The target is a YCII-related domain-containing protein: MKYVLMFVDTEEFQKEMAAMTDEERARAIRQVEQWFADHADKIGAGSKLQSPDTATTVRLPRDGGEPVITDGPFVEGKEVVSGFCEIEVADLDEALRMVRTWPACPTVEIRPVQTMPPGR

The starting binder is a nanobody: EVQLVESGGGVVQPGGSLRLSCAASGSISGLGLVYWYRQAAGIERELIATIVSDGSTEYVDSVKGRFTISRDNSENTMYLQMNSLRAEDTGLYYCAARYFTEEGYSIYWGQGTLVTVSS

Computed backbone of the complex, before any changes:
Amino acid sequence: MKYVLMFVDTEEFQKEMAAMTDEERARAIRQVEQWFADHADKIGAGSKLQSPDTATTVRLPRDGGEPVITDGPFVEGKEVVSGFCEIEVADLDEALRMVRTWPACPTVEIRPVQTMPPGR
Amino acid sequence: EVQLVESGGGVVQPGGSLRLSCAASGSISGLGLVYWYRQAAGIERELIATIVSDGSTEYVDSVKGRFTISRDNSENTMYLQMNSLRAEDTGLYYCAARYFTEEGYSIYWGQGTLVTVSS
Repeated sequence: MKYVLMFVDTEEFQKEMAAMTDEERARAIRQVEQWFADHADKIGAGSKLQSPDTATTVRLPRDGGEPVITDGPFVEGKEVVSGFCEIEVADLDEALRMVRTWPACPTVEIRPVQTMPPGR
Repeated sequence: EVQLVESGGGVVQPGGSLRLSCAASGSISGLGLVYWYRQAAGIERELIATIVSDGSTEYVDSVKGRFTISRDNSENTMYLQMNSLRAEDTGLYYCAARYFTEEGYSIYWGQGTLVTVSS
């Protein structure tokens, strides 16, 4: 089964990262590398996203009128999506076991990917 | 920004050896977490070996003891030494690298190099 993991930064976690020394930051990066290595056979595509202040939001009117284009993310809040990856695992229990060892941001959303059945 | 180029594929007899290379170029230093994948015709791409930036390696069972992944950080080049080749090792071999920086954990792919094991 295929899932997307969405990595979510809290305001507290972002403050924690900003306060890290260079050594602490390097150690945190190595922990993330090791997690990806530990699950390499299950992880596919994934990327870290830039700061939400680099986002552009486009709202398309349902009547086909002019799009509304704004700077910033579509949801303004204290928690922001900071990255994602795709995983291929047997079931949600396996996905939960992978995520329990995630060493970075405190919130991870696990969302199943909509798939087409084979055949037909 | 980062480009990976595989080389060293070819035709070899069963029991033979090949050494694949994967050269990284672009705006990064070092190699990151390095992967080798293979894809036989009609089959999904299979991860076969990984090497972490600290030199730790992992292999799938079907290649353990026959294949060796290695890295040369001074040349930004990764290698896959393939020994005791079998017909089932035939396929496209891809390198990939995932970089872990303050900028993220993006993965980059090579275009693949063909390995054919036939008598």

The site spanned a helical stretch of the target, from Arg25 to Asp41, and neighbouring strands bearing Phe7, Gly44, Gly46 to Lys48, and Phe84. The nanobody's CDR1, CDR2 and framework Leu47 met the helical part, while CDR3 reached both helix and strands. Residues are numbered sequentially along each chain, not by an antibody scheme. All structures and effects on binding are a prediction model's estimates, presumably reasonable but never measured.

## Variant 1: G32N+Y105Q

Binder Gly32 grazed target Glu33, while Tyr105 lay against target Phe7, Phe36 and Gly46 to Lys48, hydrogen-bonding to the backbone of Ser47 and Phe84. The predicted effect was strongly negative, so the starting design remained the incumbent, the best so far. No reliable pose emerged. Losing the well-embedded ring is a likely cause, though the edits were not separated.

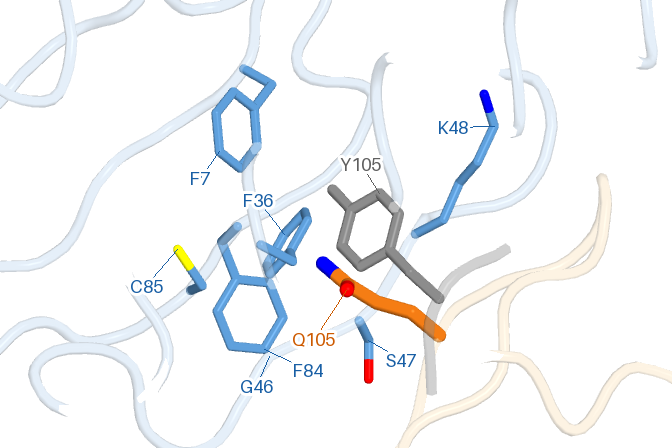
Y105Q, with the old side chain gray, the new one orange, and target residues including Phe7, Phe36 and Phe84 blue. These views use one predicted model apiece and draw its polar contacts as dashes; only those that persist from model to model count as bonds in the text.

## Variant 2: G104K+S106F

In CDR3, Gly104 lightly touched target Lys48, and Ser106 skimmed target Gly46 and Ser47. The variant was predicted to bind far more weakly and could not be placed with confidence. Two bulky side chains flanking binder Tyr105 may have kept it from seating.

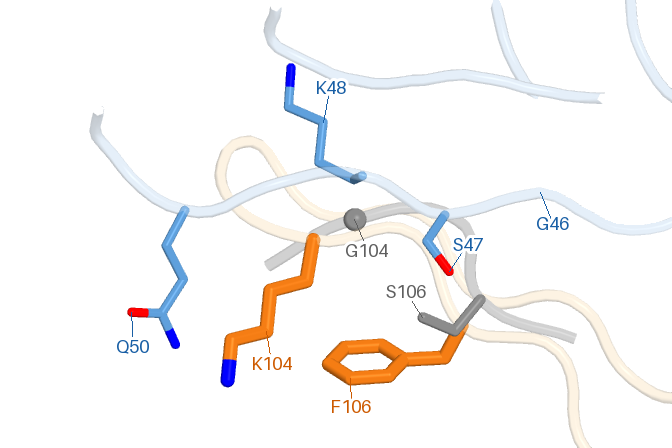
G104K+S106F beside target Gly46, Ser47, Lys48 and Gln50.

## Variant 3: F100W

Phe100 of CDR3 rested on target Val32, Glu33 and Phe36. Tryptophan was expected to reduce affinity sharply. The binding mode became uncertain, suggesting that this helical patch has little room for a larger ring.

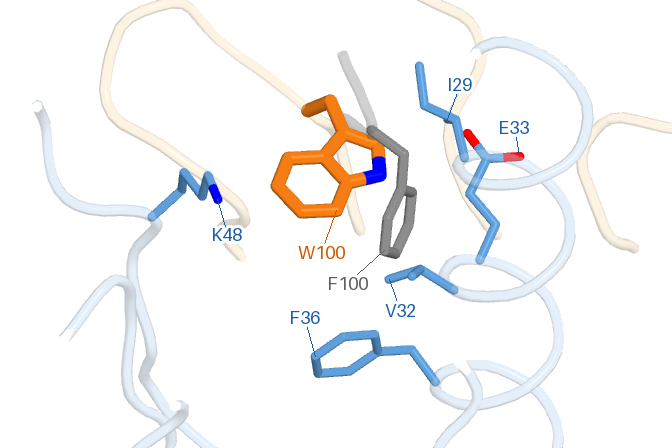
F100W with target Ile29, Val32, Glu33 and Phe36.

## Variant 4: E58K+S106E

Glu58 in CDR2 had no stable target contact, and binder Ser106 only brushed the strand at target Gly46 and Ser47. The predicted effect was strongly positive, making this variant the incumbent.

Lys58 hydrogen-bonded to the backbone of target Asp38, and Glu106 packed against and hydrogen-bonded to target Ser47. Binder Glu102 also gained a backbone hydrogen bond to target Lys48. Both new charges plausibly suit their surroundings, positive near Asp38 and negative near Lys48, but their separate shares are unknown.

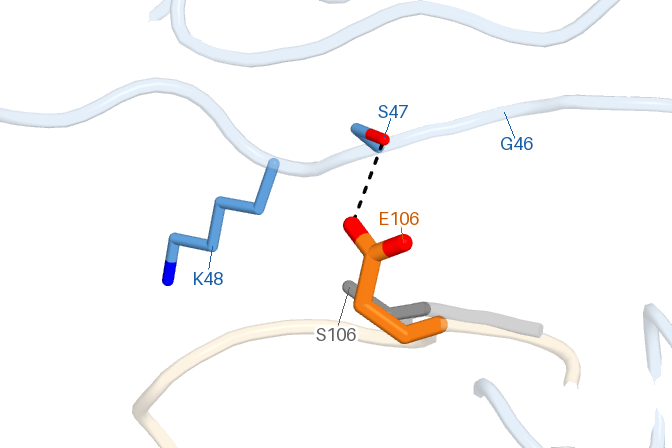
S106E beside target Gly46, Ser47 and Lys48.

## Variant 5: I107K

Ile107 in CDR3 made no lasting contact with the target. With lysine there, the nanobody was predicted to bind more tightly, and the edit was kept. Lys107 found no steady partner either, so the contacts do not explain the gain.

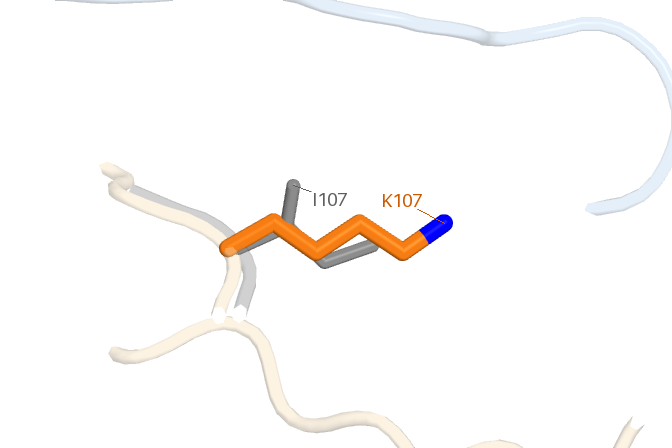
I107K, with no target residue near enough to draw.

## Variant 6: E102V

In CDR3, Glu102 lay against target Arg25 and formed a salt bridge with it, besides its backbone bond to target Lys48. Valine had a negative predicted effect. It still touched Arg25 but lost both polar interactions, which hydrophobic packing apparently could not replace.

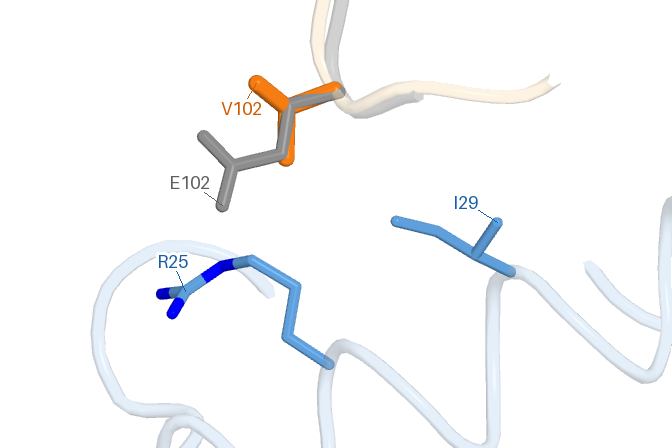
E102V near target Arg25 and Ile29.

## Variant 7: F100D

This edit put a short acid where binder Phe100 had covered target Val32, Glu33 and Phe36. Much weaker binding was predicted, with no dependable pose. Aspartate would give up the hydrophobic packing and probably repel Glu33.

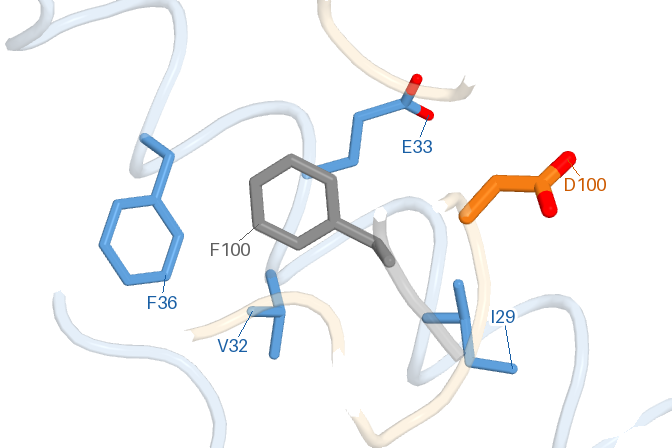
F100D with target Val32, Glu33 and Phe36.

## Variant 8: T101V

Thr101 of CDR3 made only glancing contact with target Ile29. The similarly sized valine was expected to reduce affinity. It had no steady contact, and neighbouring Glu102 lost its packing on target Arg25 and its backbone bond to Lys48. The threonine hydroxyl may therefore help shape the loop.

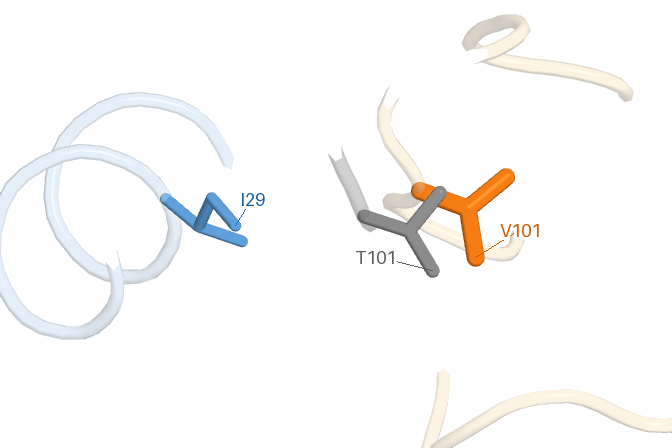
T101V near target Ile29.

## Variant 9: L33A+Y105W

Leu33 in CDR1 sat against target Phe36 and Ala37, and binder Tyr105 bonded to the target's strand backbone. The predicted effect was large and negative.

Ala33 merely grazed target Glu33. Trp105 kept most of the tyrosine's packing and reached target Gly83 and Trp102, but lost both hydrogen bonds, while binder Glu102 lost its bond to Lys48. Either the shortened CDR1 side chain or the missing bonds could be responsible.

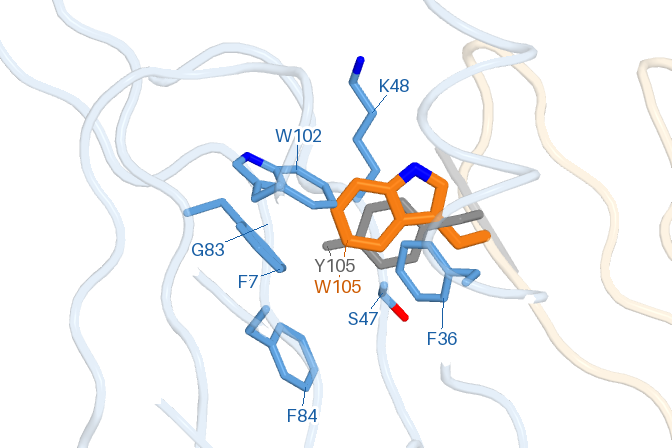
Y105W among target Phe7, Phe36, Gly83, Phe84 and Trp102.

## Variant 10: S53E+Y105Q

Ser53 in CDR2 held target Glu33 through side-chain and backbone hydrogen bonds, while binder Tyr105 nestled against target Phe7 and Phe36. This pair was predicted to bind far more weakly. As in the other variant carrying Y105Q, no convincing complex formed. Placing an acid beside Glu33 may have compounded the loss of the ring.

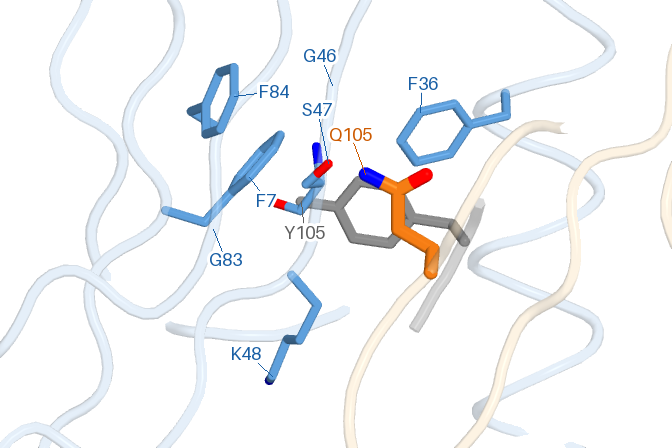
Y105Q among target Phe7, Phe36, Ser47 and Phe84.

## Variant 11: Y105W+E106K

Binder Tyr105 and Glu106 both packed against and hydrogen-bonded to target Ser47. Replacing them was expected to reduce affinity greatly. Trp105 again packed widely without hydrogen bonds, Lys106 had no stable contact, and binder Glu102 lost its bond to target Lys48. Extra aromatic surface seemingly could not offset the lost polar network, and Lys48 may also have repelled the new lysine.

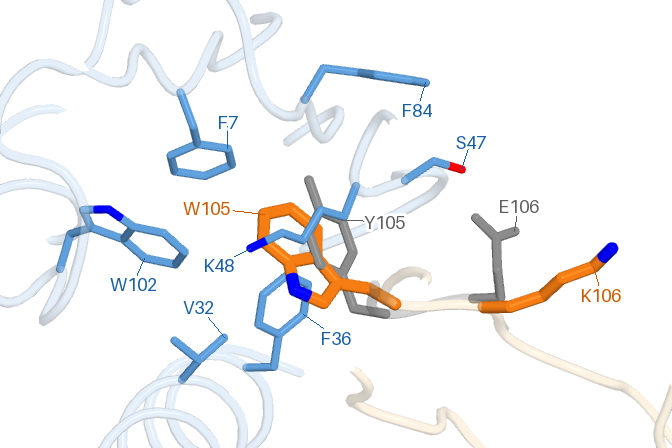
Y105W+E106K with target Phe7, Phe36, Ser47 and Lys48.

## Variant 12: S53Y+D54E

In CDR2, Ser53 bonded to target Glu33, and Asp54 just reached target Gln34. The predicted effect was strongly negative, and the pose became unreliable. Tyrosine may be too large for serine's close approach to the helix, although D54E could have contributed.

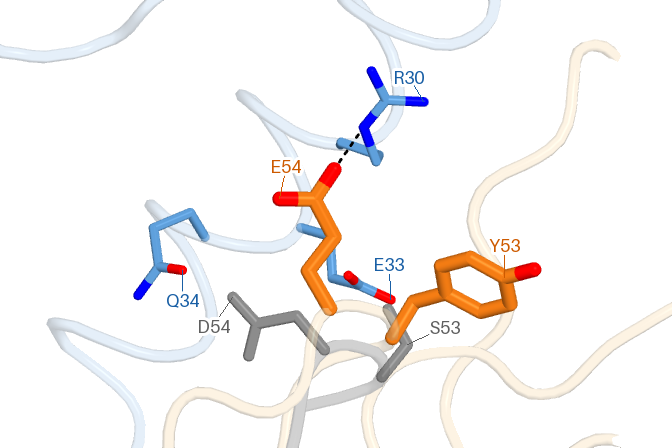
S53Y+D54E beside target Arg30, Glu33 and Gln34.

## Variant 13: R98F

Arg98 of CDR3 leaned on target Phe36 and hydrogen-bonded to the backbone of Gly44. With phenylalanine, predicted binding was far weaker, and no trustworthy placement was found. A phenyl ring can pack but lacks arginine's reach and hydrogen-bond donors, which probably matter here.

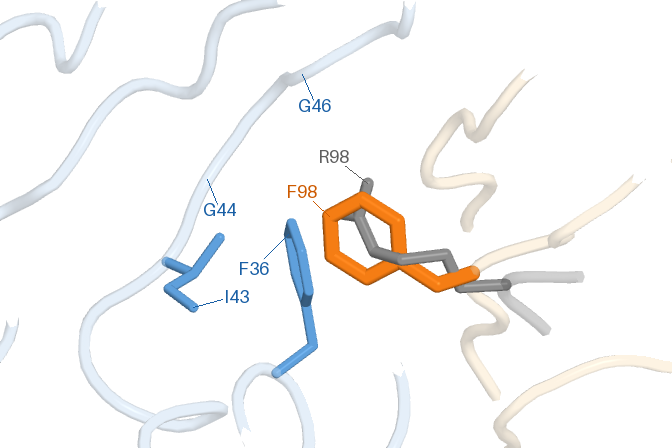
R98F with target Phe36, Ile43, Gly44 and Gly46.

## Variant 14: F100H

Histidine replaced the binder's phenyl ring against target Val32, Glu33 and Phe36. A steep reduction in affinity was expected. The complex could not be modelled confidently, suggesting that a smaller, more polar ring is a poor match for this patch.

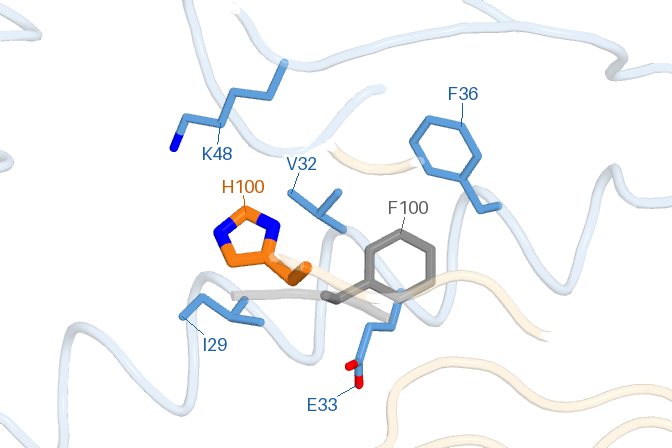
F100H with target Ile29, Val32, Glu33 and Phe36.

## Variant 15: G32S+V34M

In CDR1, Gly32 brushed target Glu33, and Val34 had no steady target contact. The variant was predicted to bind more tightly and became the incumbent. Neither edited residue gained contacts, but binder Leu31 now packed against target Ile29, Arg30 and Glu33. One or both edits may have repositioned the loop.

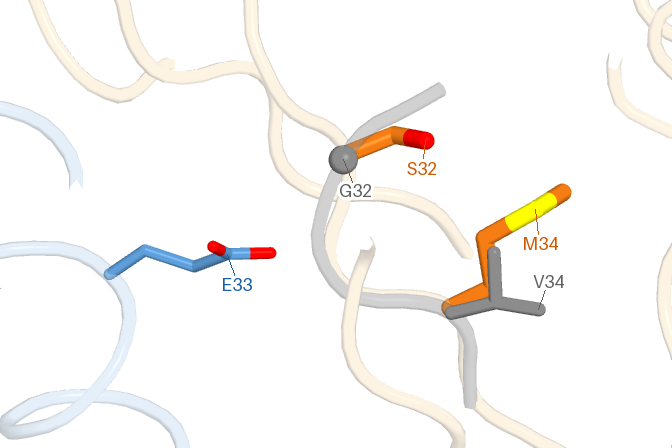
G32S+V34M near target Glu33.

## Variant 16: E102D

This edit shortened binder Glu102, which contacted target Arg25 and Lys48. The predicted effect was neutral, so the incumbent stayed. Asp102 lost the salt bridge but retained the Arg25 packing and the backbone bond to Lys48. Set beside valine, this suggests that the backbone bond or the negative charge mattered more than the bridge itself.

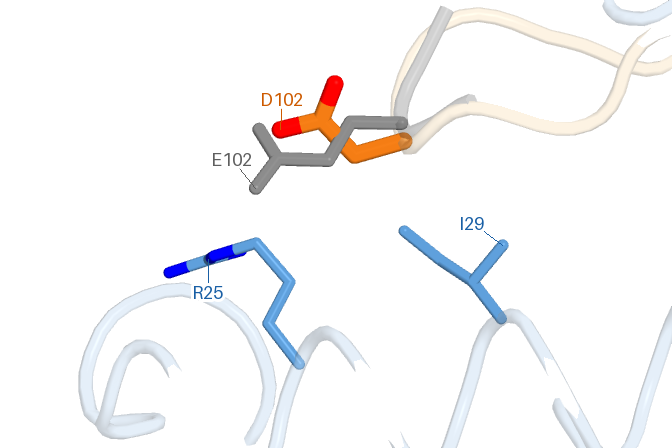
E102D near target Arg25 and Ile29.

## Variant 17: V52L+F100I

Val52 in CDR2 touched target Glu33, and binder Phe100 covered target Val32, Glu33 and Phe36. Together the edits were expected to reduce affinity.

Yet Leu52 added target Gln34 and Ala37, and Ile100 added Ile29. Binder Tyr35 also met target Ala40, and Lys58 formed a salt bridge with target Asp38. These contacts do not explain the decline, a reminder that touching more residues need not mean fitting better.

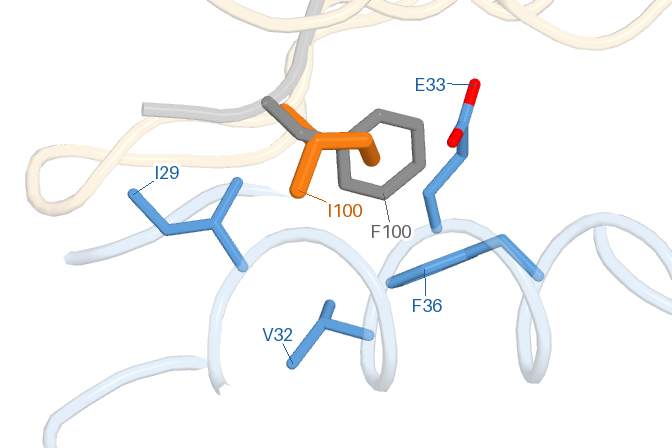
F100I with target Ile29, Val32, Glu33 and Phe36.

## What the target wants

The best design carried G32S+V34M+E58K+S106E+I107K and was predicted to bind far more tightly than the start: EVQLVESGGGVVQPGGSLRLSCAASGSISGLSLMYWYRQAAGIERELIATIVSDGSTKYVDSVKGRFTISRDNSENTMYLQMNSLRAEDTGLYYCAARYFTEEGYEKYWGQGTLVTVSS

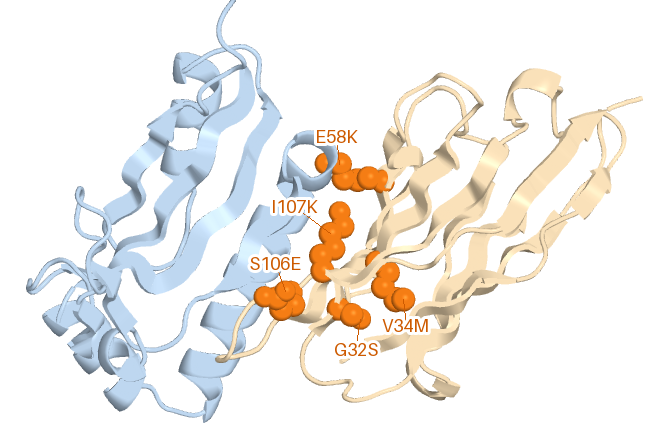
The final complex, with the target pale blue, the binder pale orange, and side chains that differ from the start as orange spheres.

The predictions favor an interface built on three CDR3 residues around target Phe36. Arg98 reaches the backbone of target Gly44, Phe100 lays a nonpolar ring on the helix, and Tyr105 combines packing with hydrogen bonds to the strands, although it was only ever changed in pairs.

Around that core, they favor a small hydrogen-bonding residue at binder position 53 facing target Glu33, leucine at 33, threonine at 101 and an acid at 102. Lys58 with Glu106, Ser32 with Met34, and Lys107 alone were each expected to enhance affinity.

They disfavor larger or polar replacements for Phe100, added bulk on both sides of Tyr105, and trading hydrogen bonds to the target's backbone for hydrophobic surface.